# Designing a minibinder against Theileria ribosomal protein S8

The target was ribosomal protein S8 from Theileria.

Target sequence: MKIYKTHYNKLNNMLYNKLNSINCIKNLKHIKLNNKKNYIIYNNQSNYLKILNKPTTYFKLNYKELIKITKKLKSGYIILSTPFGLLTNKKALIHKTGGVVLCYIK

Starting binder sequence: SAEEELEALIEKLKEVAKKSYEEAFKVAVEILDRAAELVNKGEISEDTAEKVIDKVIDILESN

Modelled complex:
Amino acid sequence: MKIYKTHYNKLNNMLYNKLNSINCIKNLKHIKLNNKKNYIIYNNQSNYLKILNKPTTYFKLNYKELIKITKKLKSGYIILSTPFGLLTNKKALIHKTGGVVLCYIK
Amino acid sequence: SAEEELEALIEKLKEVAKKSYEEAFKVAVEILDRAAELVNKGEISEDTAEKVIDKVIDILESN
Repeated sequence: MKIYKTHYNKLNNMLYNKLNSINCIKNLKHIKLNNKKNYIIYNNQSNYLKILNKPTTYFKLNYKELIKITKKLKSGYIILSTPFGLLTNKKALIHKTGGVVLCYIK
Repeated sequence: SAEEELEALIEKLKEVAKKSYEEAFKVAVEILDRAAELVNKGEISEDTAEKVIDKVIDILESN
């Protein structure tokens, strides 16, 4: 079973805990060696998971852009960081909000 | 020594991994927690702990 390792930051920790709670990942473990060498490991349980939250690039969508993107996603969905917390695209549309795209799940 | 302790745990992991992935992951967590503790005590280097993390991952992926 493939194990993924990524660097820890506060936002990533929130994202991976959310993904674990909805059963997209499992075996979530935080490993802290020091303040700079700090990792998260997990197994993927979804058919497809792409992490889009990178330090140098954020995909920010407003509400209107989110409507358009949601029509193109078909069976997949995205998780966004919003003023209401981490939400799927469908829940973000109910709150009439956009946000920063963190990952895509199919 | 600290390195000998980690090697003993890694050998335990190899044996458990042949039987149960779930139990192997519990042993893996033990190894990772201990390696982090040993780095904090100054008994092994961060680079040594990184190699242990990678070795643990390799064992879990091989089974």

All structures and changes in binding described here were predicted by computer, and none was measured experimentally.

## 1. D47E

The swap D47E, in the binder's third helix, was predicted to be neutral. D47 had formed a salt bridge with target K37, whereas the longer glutamate found no lasting partner. That bridge seemed dispensable, perhaps because binder E46 also paired with K37. The starting design remained the running best.

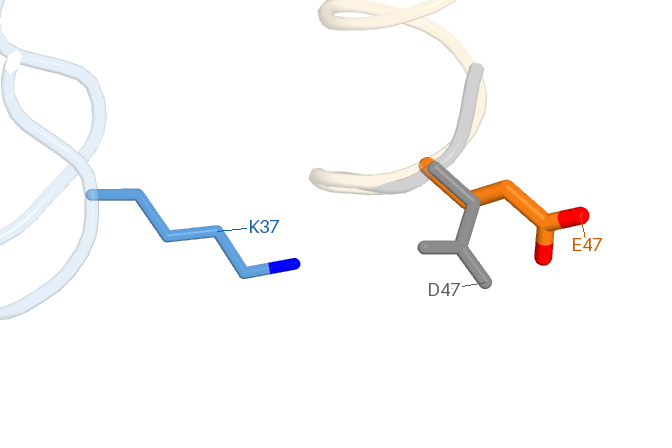
D47E beside target K37, with the old side chain in gray, the new one in orange and the target in blue. In every panel, a dashed line is a polar contact in that particular model; a bond that most other predictions lack is treated as absent in the text.

## 2. E61D

With E61D, near the end of helix 3, the modelled interaction was about as strong as before. Aspartate lost the salt bridge to target K2 and the packing against target I3, but still touched K2 and hydrogen-bonded to the I3 backbone. New contacts from binder Y21 and F25 may have compensated. The swap was not kept.

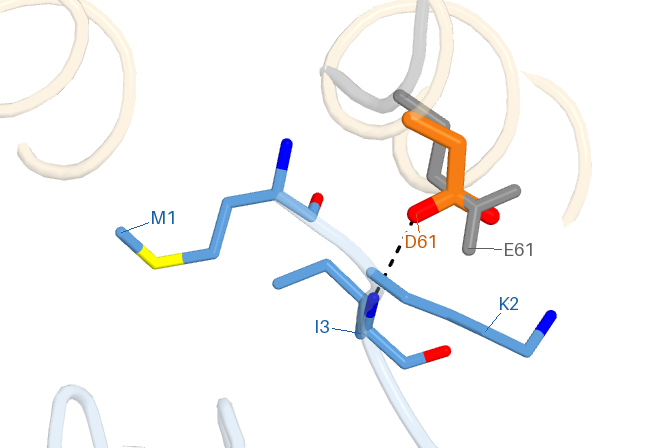
E61D with target M1, K2 and I3.

## 3. E46D

E46D, early in helix 3, had a positive predicted effect. The shorter acid kept the hydrogen bond to target N34 and the salt bridge to target K37, though it no longer packed against N34. Meanwhile, binder V39 gained contact with target L33. Making the same polar bonds with a shorter, less flexible side chain may have let the helices sit closer. This variant became the running best.

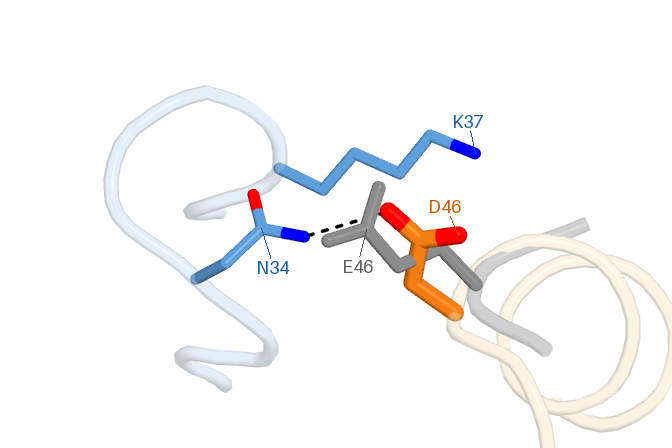
E46D with target N34 and K37.

## 4. Y21F

Y21F, in helix 2, made the modelled interaction stronger. Both rings lay against target M1, so the contacts did not explain the gain. The tyrosine's hydrogen bond to target N43, present in the starting design, was already absent from the running best, so its hydroxyl may have had little to offer. F21 was carried forward.

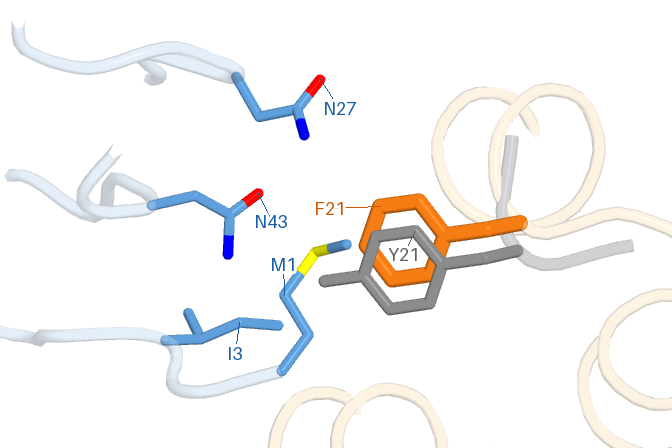
Y21F with target M1, I3, N27 and N43.

## 5. I53S

I53S, in the middle of helix 3, was predicted to be strongly deleterious. Isoleucine had nestled against target I31 and L33, and with serine the binder could no longer be placed reliably. A small polar side chain probably left this hydrophobic patch poorly covered. I53 was retained.

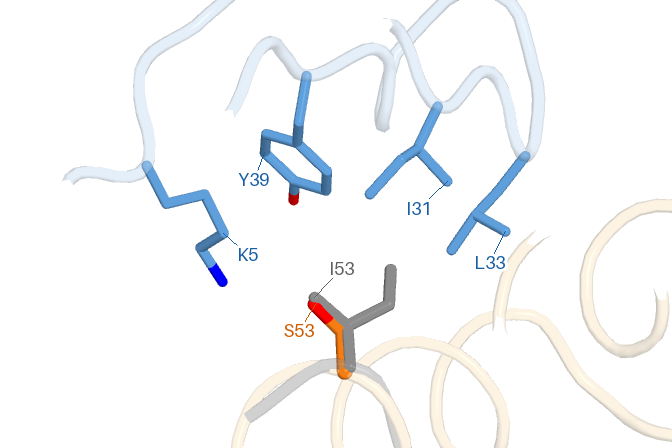
I53S, laid onto the earlier design's pose, with target K5, I31, L33 and Y39.

## 6. A49D

The predicted effect of A49D, one helical turn before I53, was sharply negative. The alanine methyl had rested on target L33, and the aspartate variant gave no trustworthy binding arrangement. Burying a charge against leucine, away from water, was a likely cost, as was the extra bulk. The swap was discarded.

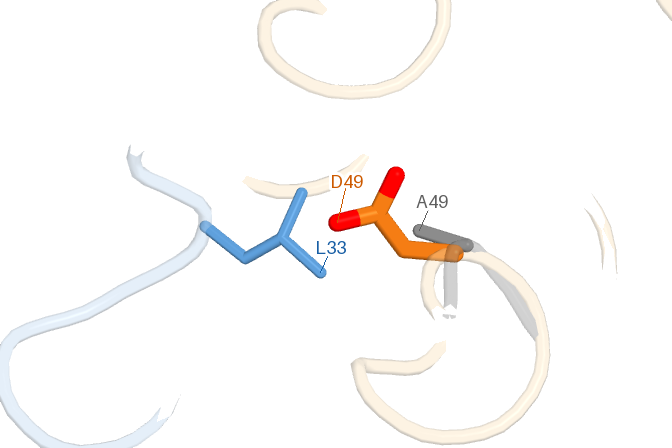
A49D, laid onto the earlier design's pose, with target L33.

## 7. F25W/E61K

The paired swaps F25W/E61K were predicted to be beneficial. In helix 2, tryptophan kept phenylalanine's contacts with target N27 and I41 and also reached target K29. Lysine at binder position 61 still touched target I3, but lost the interactions with target K2 and the hydrogen bond to the I3 backbone. Elsewhere, binder I57 gained target I41, while binder L60 left I3.

The broader ring was a plausible source of the gain, but neither swap was tested alone, so neither could be credited. Both entered the running best.

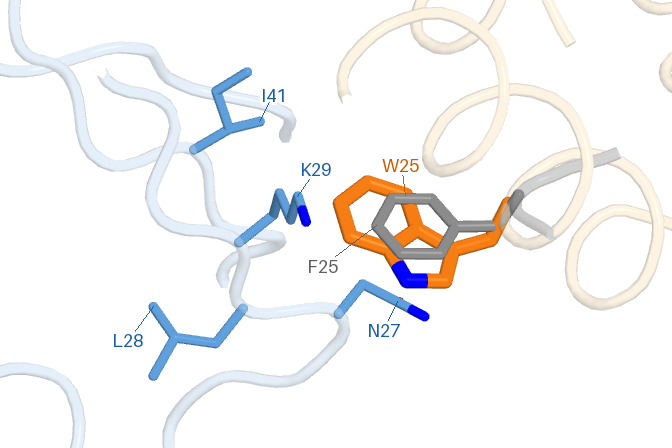
F25W with target N27, L28, K29 and I41.

## 8. A36L

A36L, in helix 2, left the modelled interaction much weaker. Alanine had only grazed target K32 and L33, while leucine pressed against target I31 and L33. However, binder V29 lost target K29, and binder D46 lost its packing and salt bridge with target K37. The larger side chain may have wedged the surfaces apart, showing how a new local contact can come at a price elsewhere. A36 stayed.

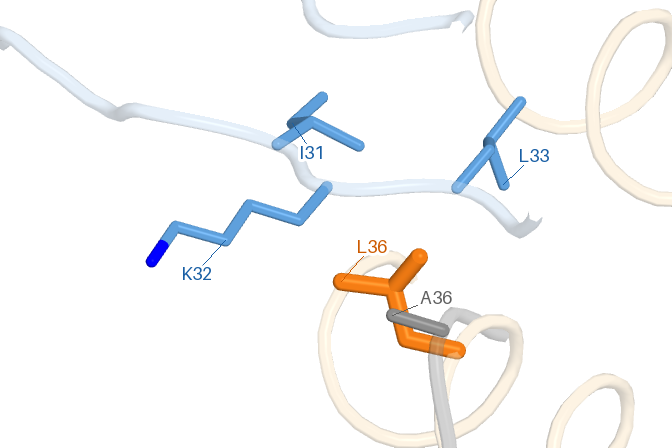
A36L with target I31, K32 and L33.

## 9. A36D

At the same position, A36D was predicted to be highly deleterious. In place of alanine's light touch, aspartate hydrogen-bonded to the backbone of target L33, while binder D46 lost its hydrogen bond to target N34. The new bond probably could not repay the cost of putting a charge in a tight, largely nonpolar spot. The running best was unchanged.

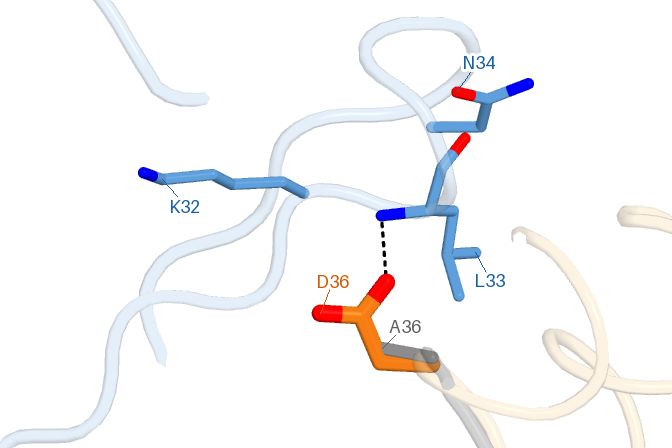
A36D with target K32, L33 and N34.

## 10. A36P

A36P had essentially no predicted effect. Proline made fuller contact with target L33 than alanine had. Neighboring contacts shifted, with binder L32 gaining target K29 and I41 as binder V29 and W25 lost them, respectively. Proline often disturbs helices, but its tolerance here, unlike leucine or aspartate, suggested that the site suited compact, uncharged side chains. It was not adopted.

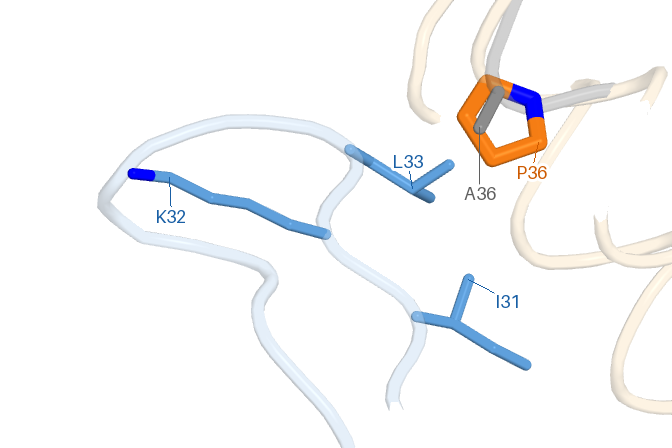
A36P with target I31, K32 and L33.

## 11. A36L/I57P

For A36L/I57P, the predicted effect was strongly negative. L36 touched target L33, and binder V29 and D46 lost the same contacts as with A36L alone. I57 had lain against target I3, K5 and I41, whereas proline held none of them and may have distorted helix 3. Because A36L was already very damaging by itself, the proline's share could not be determined. Neither swap was kept.

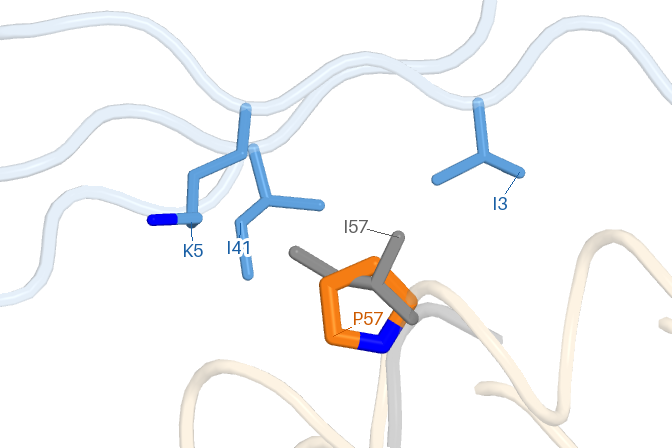
I57P with target I3, K5 and I41.

## 12. E50W

The modelled interaction became far weaker with E50W, in helix 3. Glutamate had formed salt bridges with target K5 and K37 and a hydrogen bond with target Y39. Tryptophan lost these and lay against target L33 and Y39. Binder D46 also lost hold of K37, while binder V39 and N40 gained contacts with target N34, suggesting that the bulky ring had shifted the interface. E50 remained in place.

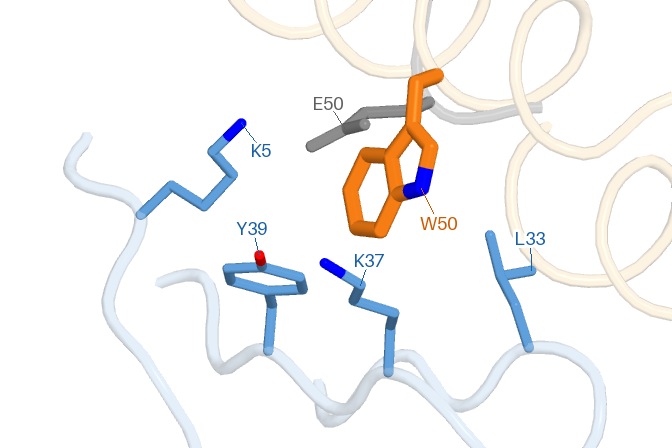
E50W with target K5, L33, K37 and Y39.

## 13. F21N

F21N was predicted to be neutral. Phenylalanine had touched target M1 and I3, and asparagine kept only M1. Binder L60 now contacted both and formed a backbone hydrogen bond with M1, possibly making up the difference. An aromatic ring thus appeared optional at this edge of the interface. The running best kept F21.

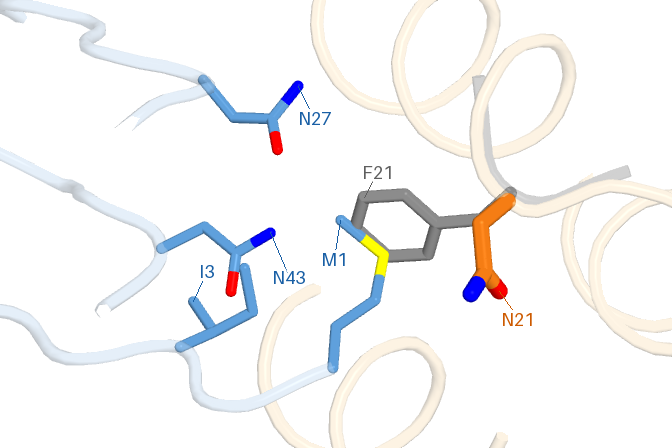
F21N with target M1, I3, N27 and N43.

## 14. W25N

W25N had a severely negative predicted effect. Tryptophan had spanned target N27, K29 and I41, and with asparagine no dependable placement of the binder emerged. Since phenylalanine had also supported a modelled complex, this site probably needed a broad hydrophobic face that a small amide could not supply. W25 was retained.

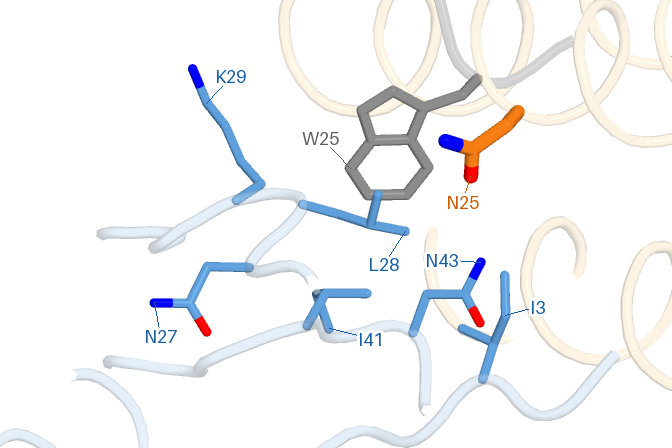
W25N with target I3, N27, L28, K29, I41 and N43.

## 15. D33G

D33G, in helix 2, left the modelled interaction about the same. Aspartate had formed a salt bridge with target K29, and glycine made no persistent contact. The bridge evidently added little, perhaps because water competes well for such charges. The swap was not carried forward.

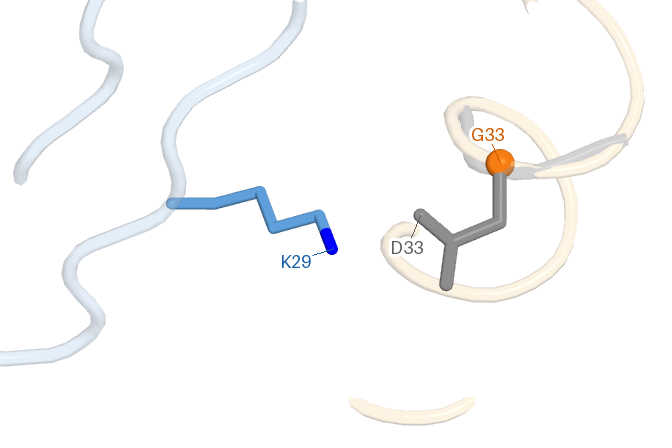
D33G with target K29.

## 16. E50L

The predicted effect of E50L was neutral. Leucine preserved the packing against target K37 and Y39, while giving up glutamate's salt bridges and hydrogen bond. This suggested that tryptophan's size or shape, more than the missing charge, had caused the large loss with E50W. The running best kept its glutamate.

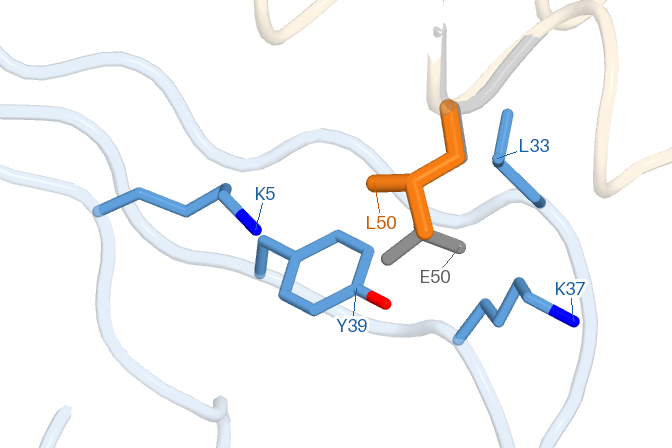
E50L with target K5, L33, K37 and Y39.

## The final design

The best design overall was variant 7, which carried Y21F/F25W/E46D/E61K. Its predicted interaction was far stronger than that of the starting design, and its interface was modelled with confidence.

Final binder sequence: SAEEELEALIEKLKEVAKKSFEEAWKVAVEILDRAAELVNKGEISDDTAEKVIDKVIDILKSN

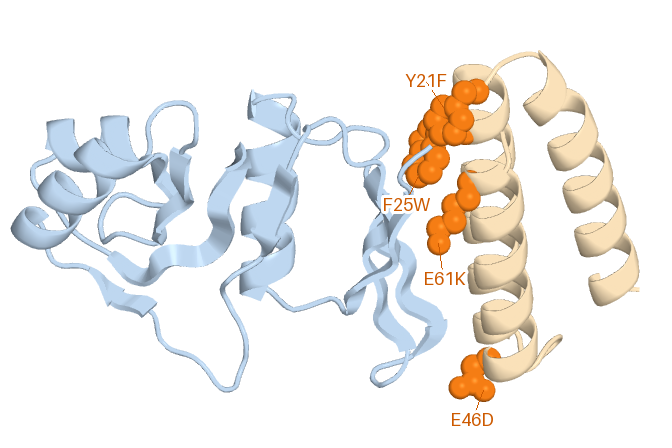
The final complex, with the target in pale blue, the binder in pale orange and the side chains that differ from the start as orange spheres.

## What this target wants from a binder

The predictions favored hydrophobic coverage of the target's strands by binder helices 2 and 3. The clearest needs were a large aromatic at binder position 25 over target N27, K29 and I41, a small nonpolar residue at 49 against target L33, and a larger hydrophobic one at 53 against target I31 and L33. Binder L32 and I57 extended this surface, though neither was tested alone.

Around that core, the predictions preferred aspartate to glutamate at binder position 46, facing target N34 and K37. At 21, phenylalanine did better than tyrosine, with asparagine about equal to phenylalanine. Position 50 accepted a medium-sized side chain, either glutamate or leucine, and 36 a compact, uncharged one. The salt bridges from binder positions 33, 47, 50 and 61 each appeared dispensable.

The predictions argued against small polar residues at binder positions 25 and 53, an acid at 36 or 49, and extra bulk such as leucine at 36 or tryptophan at 50.